Substitutions in a minibinder against a bacterial MarR family regulator

The starting design is a 63-residue minibinder that lays two helices and their connecting loop against a bacterial MarR family transcriptional regulator. Every structure and outcome described here is a computational prediction, and none has been tested experimentally.

Target sequence: MELTSWISLALMRIGTGMATAFDRFFADLGVNQAQFRMLLAVWEHGGQEGIAPSQLAHHLLVERGTVSVMSQRMVKLGWLQRLSGPDRRSHRLVLTAAGGEVLERVAERATRLGSDTFANIGEEELRQTKRLLQLIEERLHEAKP

Starting design: MSEEEEEVYETQKEIYRRFLRILDRKKDRYERAKREGKGGSFFFYFFFDFLLRAKKQYEEEFA

The binder's first helix runs from the target's strand residues Val94 and Leu95 along the helix bearing Glu104 and Glu108, which form salt bridges with binder Arg18, Arg25 and Lys26. The binder's loop lies near target Phe118. Its second helix presents Phe43, Phe46, Phe47 and Phe50 to a hydrophobic surface that includes target Phe22, Phe36 and Leu40. Both helices touch target Trp43.

Each mutant is made from the best design so far and compared with it.

1. G40K leaves predicted affinity about the same and is not kept. In the binder's loop, Gly40 shares a backbone hydrogen bond with target Phe118. Lysine loses that bond and only grazes target Ser115 through Phe118, which suggests that the bond contributes little.

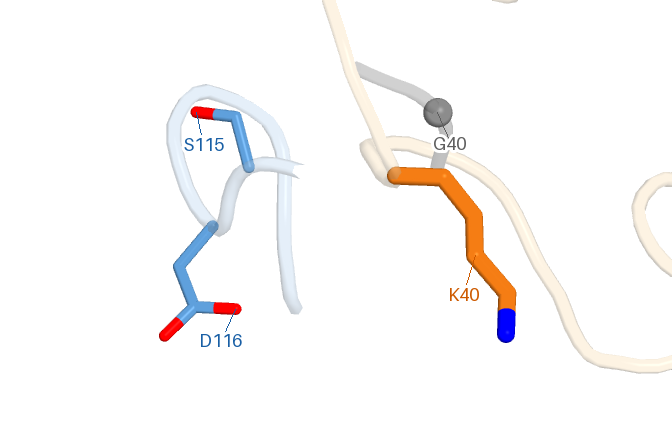
G40K near target Ser115 and Asp116, with the old side chain in gray, the new one in orange and target residues in blue. Each close-up shows one of several predicted models, with close polar atoms joined by dashes; the description keeps to bonds found in a majority of the models.

2. A54E + F62L is predicted to impair binding and is dropped. On the second helix, Ala54 rests against target Trp43, whereas glutamate gives up that contact and puts a negative charge near target Glu44. Leucine at 62 largely loses the phenylalanine's contact with target Gln48. Charge repulsion is a plausible cause, though neither substitution is tested alone.

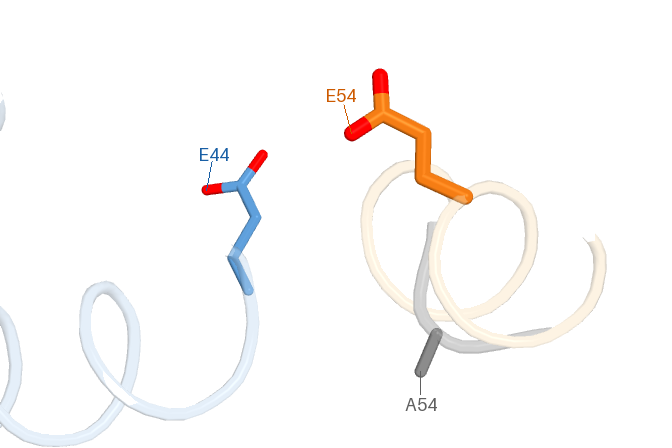
A54E beside target Glu44, with the old binder superimposed on the new pose.

3. F48Y makes no appreciable difference to the modelled interaction and is not retained. Phe48, on the second helix, touches target Thr111, while the more polar tyrosine finds no lasting partner. Binder Tyr30 now meets Thr111, perhaps compensating.

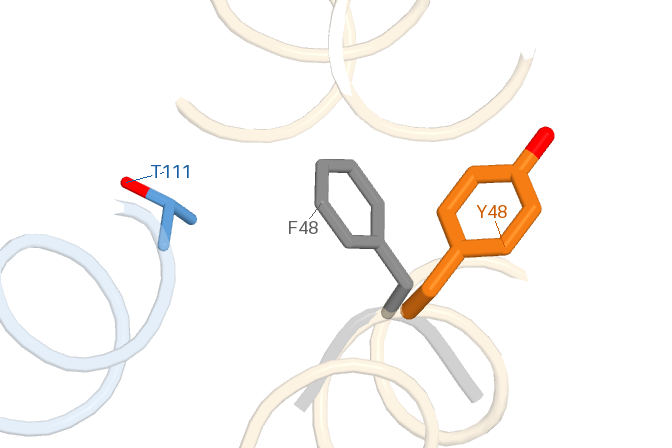
F48Y shown with target Thr111.

4. With K26L + F46R, the modelled interaction gets weaker, so the starting design stays. Leucine at 26, on the first helix, touches target Thr111 and removes a like-charge approach to Arg112, but sacrifices the salt bridge to Glu108. On the second helix, arginine loses the packing of Phe46 against target Phe36 and Leu40, a nonpolar patch ill suited to a charge. Either loss could be responsible.

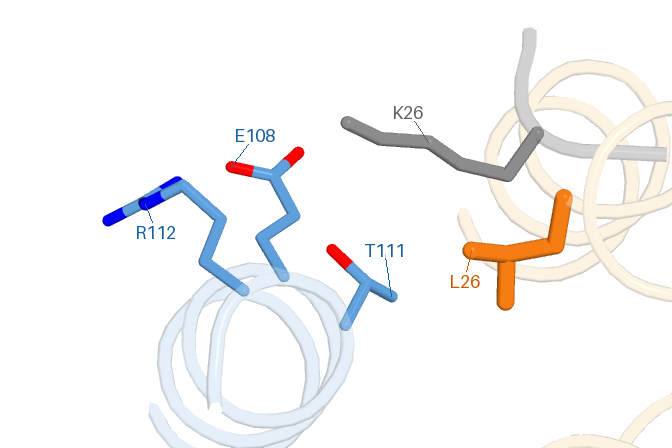
K26L among target Glu108, Thr111 and Arg112.

5. F43M is predicted to be harmless, without a gain to carry forward. At the start of the second helix, methionine keeps the phenylalanine's contacts with target Phe22, Phe25, Phe26 and Leu113, while losing Ala21 and Ala110. A flexible hydrophobic side chain apparently serves this aromatic cluster about as well as a ring.

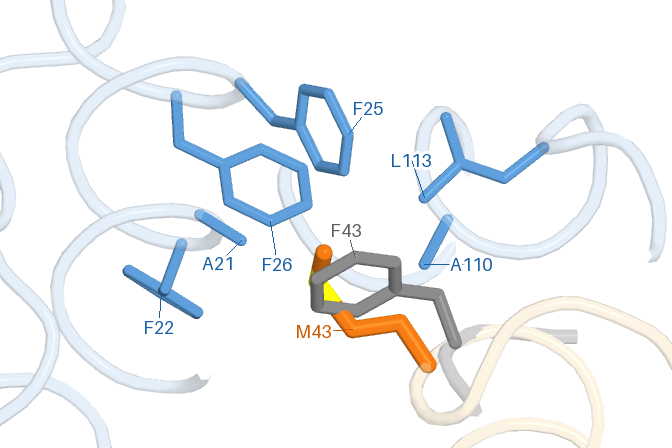
F43M with target Ala21, Phe22, Phe25, Phe26, Ala110 and Leu113.

6. Q12R is predicted to boost binding greatly, and this mutant becomes the best design so far. Gln12, on the first helix, hydrogen-bonds to the backbone of target Leu95. Arginine lies instead against target Trp43, Gly47 and Gln48. Nearby, Gln48 loses its contact with binder Tyr9 but gains one with Val8 and a hydrogen bond to the backbone of Glu5. Arginine's long chain and flat, charged tip suit an aromatic neighbour, and probably help seat this end of the helix.

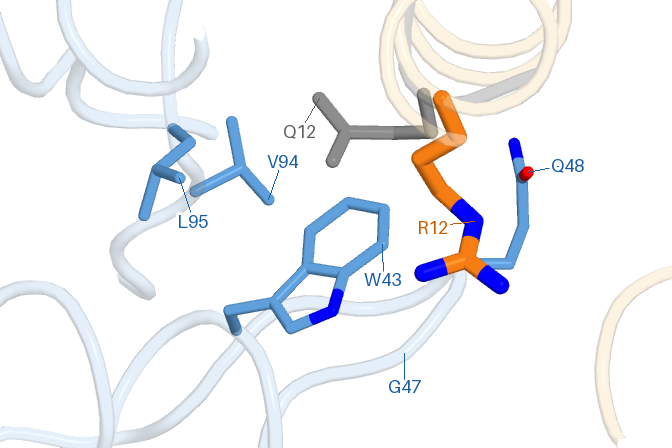
Q12R with target Trp43, Gly47, Gln48, Val94 and Leu95.

7. F42P, added to the Arg12 design, has little effect on predicted binding and is set aside. This loop position keeps its contact with target Met18 and exchanges target Phe118 for Thr117. The loop seems to tolerate both the smaller side chain and proline's restricted backbone.

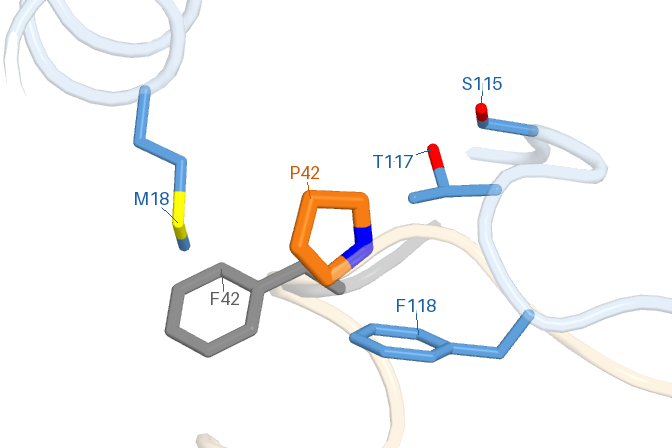
F42P near target Met18, Ser115, Thr117 and Phe118.

8. K38R + F50M comes out about level in predicted affinity and is not adopted. Loop position 38 has no stable target contact with either side chain. On the second helix, Phe50 touches target Leu40, Trp43 and Glu44, while methionine retains only Leu40. That narrower contact carries no evident cost in this pairing.

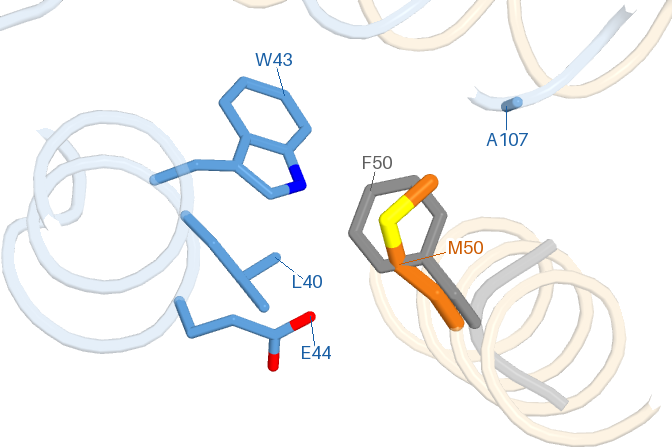
F50M with target Leu40, Trp43, Glu44 and Ala107.

9. For R12W + F47Y, predicted affinity is far lower, and the pair is rejected. Tryptophan keeps the arginine's packing partners and adds target Val94, but lacks the charge, and binder Glu5 loses its bond to target Gln48. On the second helix, Phe47 sits among target Phe36, Val106, Ala107 and Ala110, of which tyrosine keeps only Ala107. The added hydroxyl may fit poorly in this nonpolar pocket, although both substitutions could contribute.

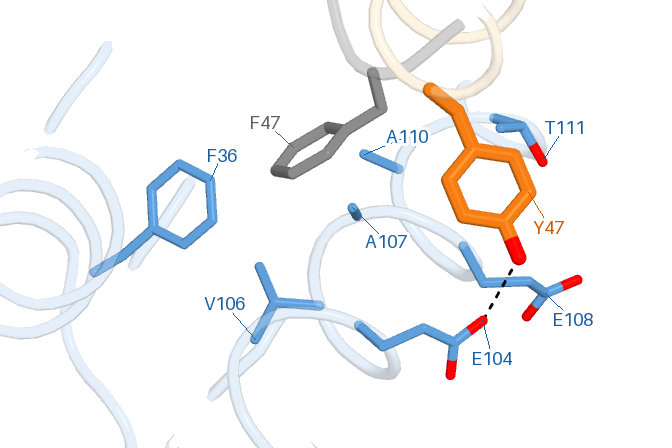
F47Y with target residues including Phe36, Val106, Ala107 and Ala110.

10. K38R alone is predicted to be neutral and is not kept. One positive side chain replaces another in the loop, and neither engages the target consistently, so an unchanged result is unsurprising.

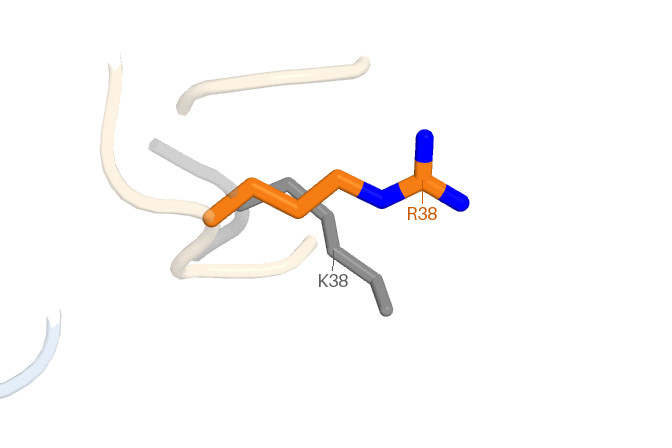
K38R, with no target residue near enough to draw.

11. Y9R + F50M is predicted to diminish binding and is discarded. On the first helix, arginine makes fuller contact with target Gln48 than Tyr9 does, yet the bond from binder Glu5 to that residue disappears. Methionine at 50 again touches only target Leu40. Since F50M is tolerated in mutant 8, suspicion falls on Y9R or on the combination.

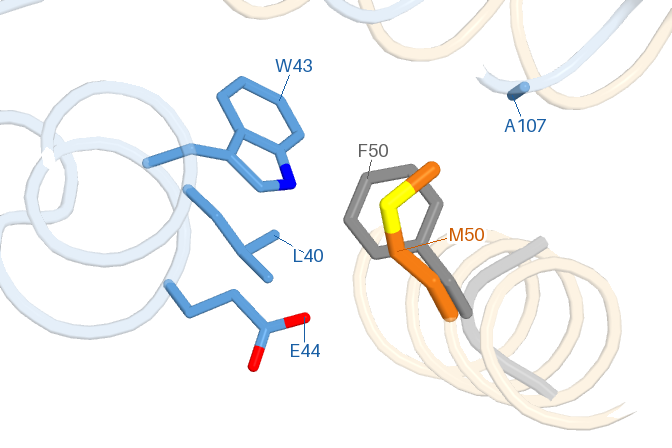
F50M beside target Leu40, Trp43, Glu44 and Ala107.

12. With F42W, the modelled interaction holds steady, and Phe42 stays. The larger ring keeps the contact with target Met18 but loses Phe118. Taken with the proline result, this suggests that side-chain size matters little at this loop position.

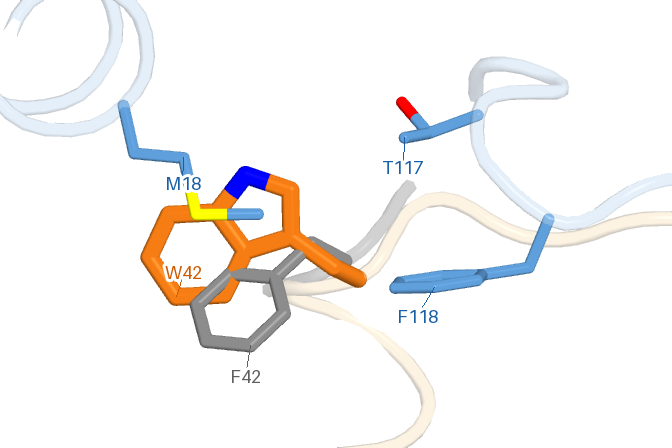
F42W near target Met18, Thr117 and Phe118.

13. Q57L is predicted to be harmful and is left out. Neither the polar glutamine nor the hydrophobic leucine maintains a target contact from this site on the second helix. Binder Arg12 even gains a hydrogen bond to the backbone of target Gly47, so the contacts do not explain the decline.

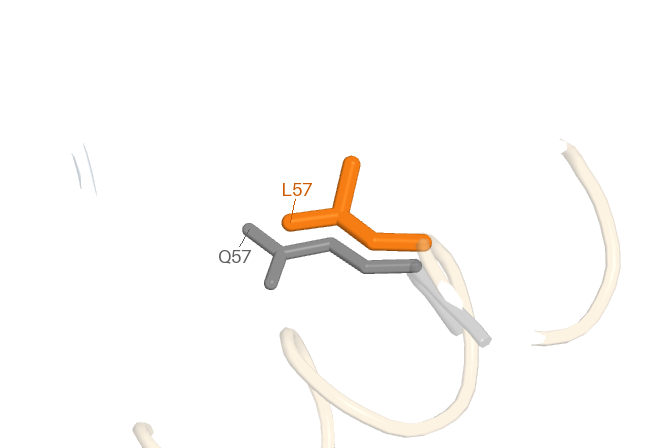
Q57L, with no target residue within drawing range.

14. I22V + Y45F is predicted to improve binding, and both substitutions join Q12R in the best design so far. On the first helix, Ile22 touches target Glu104 and Glu108, while the shorter valine keeps only Glu108. Position 45, on the second helix, sheds a hydroxyl and has no persistent target contact before or after. Binder Arg12 gains the bond to target Gly47, but that also appears in mutants 7 and 13 without benefit. The contacts offer no clear explanation, and neither substitution can be credited alone.

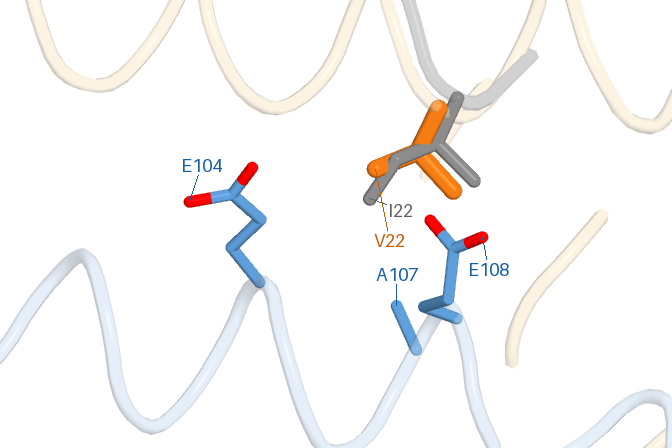
I22V with target Glu104, Ala107 and Glu108.

15. Q57L, made on this updated design, again lowers predicted affinity and is rejected. Position 57 still has no regular partner on the target, and binder Phe50 loses its contact with target Glu44. A penalty on two backgrounds suggests an indirect role for the glutamine, possibly in how the helix sits.

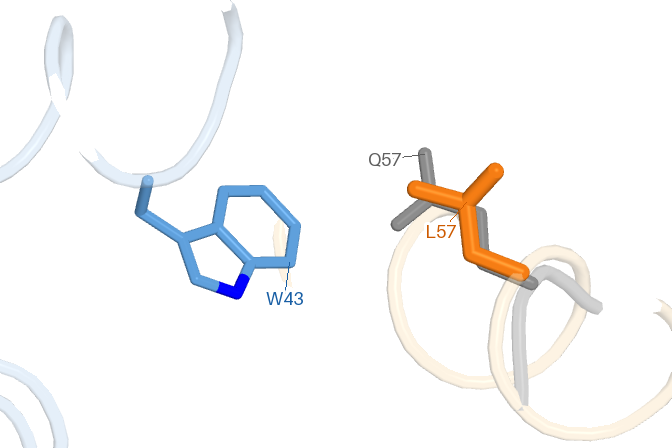
Q57L shown with target Trp43.

16. G40K + Q57L weakens the modelled interaction and is not carried forward. Here Lys40 packs against target Phe118 and forms a backbone hydrogen bond with it, where glycine only brushes the surface. Binder Ser41 gains a backbone bond to target Ser115, while binder Glu4 and Phe48 lose packing against target Ser84 and Thr111, respectively. Leu57 still makes no stable contact, but is the likelier cause given mutant 15.

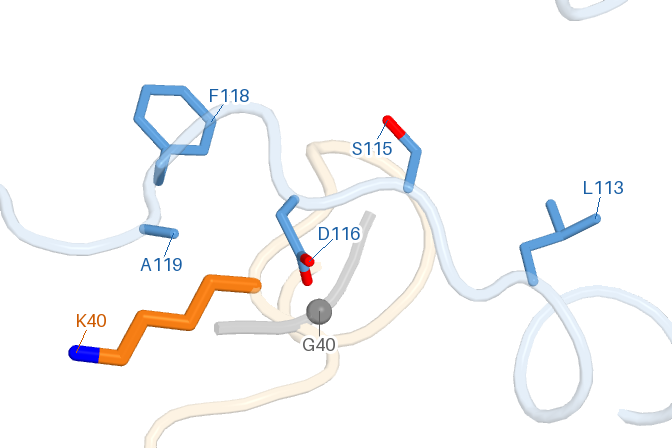
G40K among target Leu113, Ser115, Asp116, Phe118 and Ala119.

17. E5K + K38R is predicted to impair binding and is dropped. With the charge reversed at position 5, early in the first helix, its backbone bond to target Gln48 is lost, and binder Glu61 bonds to Gln48 instead. Position 38 remains unengaged. K38R is neutral on an earlier background, so E5K is the more probable source of the loss.

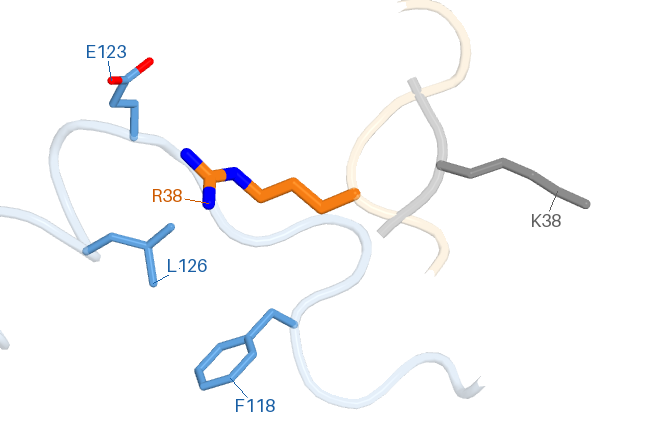
K38R with target Phe118, Glu123 and Leu126.

18. With T11H + Y16D, the modelled interaction gets much weaker, and neither first-helix substitution is kept. Thr11 fits against target Thr96 and Ala97, whereas the bulkier histidine only skims Ala97. Aspartate at 16 replaces the tyrosine's packing against target Trp43 with a hydrogen bond. Binder Glu4 also loses its hydrogen bonds and packing with target Ser84. A polar bond may be a poor exchange for aromatic contact, but the two effects cannot be separated.

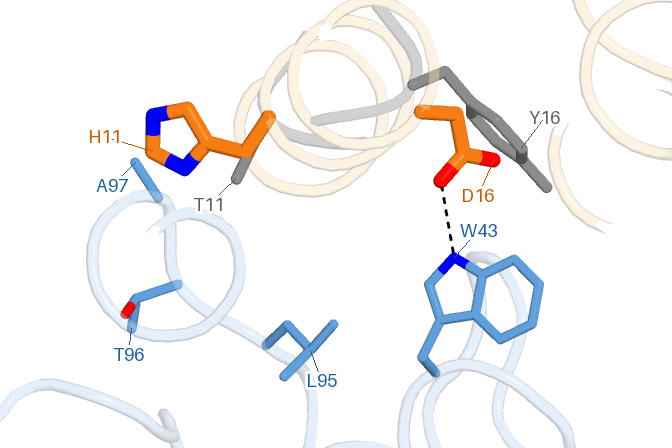
T11H + Y16D with target Trp43, Leu95, Thr96 and Ala97.

19. R25K + F47R is predicted to diminish binding sharply and is discarded. Lysine at 25 keeps the charge on the first helix but loses the salt bridge to target Glu108. Arginine at 47 gives up target Phe36, Val106 and Ala107, lying against Ala110 and Thr111 and bonding to the backbone of Leu113. Its charge probably disfavors the hydrophobic pocket, though the lost salt bridge may also count.

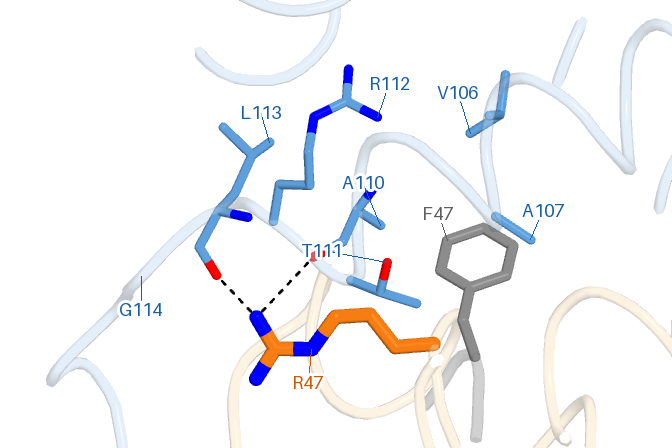
F47R with target residues including Val106, Ala107, Ala110, Thr111 and Leu113.

The best design overall is mutant 14, which carries Q12R + I22V + Y45F. Its predicted binding is far better than that of the starting design, and its interface is modelled with confidence.

Final design: MSEEEEEVYETRKEIYRRFLRVLDRKKDRYERAKREGKGGSFFFFFFFDFLLRAKKQYEEEFA

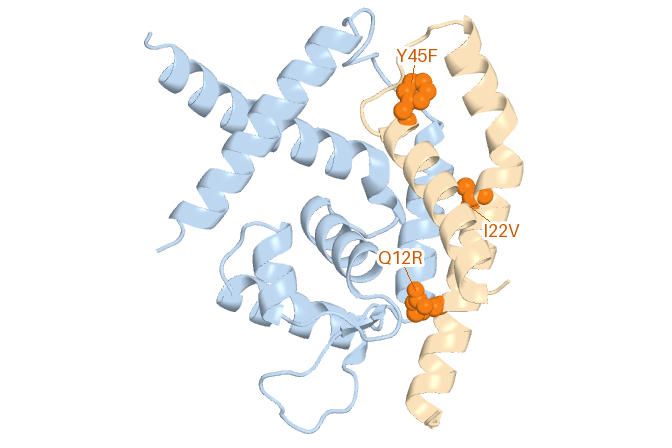
The whole final complex, with the target in pale blue, the binder in pale orange and side chains that differ from the start as orange spheres.

Against this target, the predictions most clearly favor arginine at binder position 12, lying against target Trp43, Gly47 and Gln48. They also favor binder Val22 and Phe45 as a pair, for reasons that remain unclear. Along the first helix, they support keeping a compact Thr11, an aromatic Tyr16 against target Trp43, and the positive Arg25 and Lys26 opposite target Glu108, although this evidence comes from paired substitutions. Binder Glu5 and Tyr9 also look worth preserving, since every mutant that loses the Glu5 backbone bond to target Gln48 has lower predicted affinity.

On the second helix, the predictions favor hydrophobic side chains, particularly Phe47 in the pocket formed by target Phe36, Val106, Ala107 and Ala110, and Phe46 beside target Leu40. Methionine is tolerated at binder position 43 and, in one pairing, at 50, while the single substitutions at loop positions 38, 40 and 42 change little. The clearest substitution to avoid is Q57L. With less certainty, the predictions also argue against a hydroxyl or positive charge at binder position 47, arginine at 46, and an acidic side chain at 54 next to target Glu44.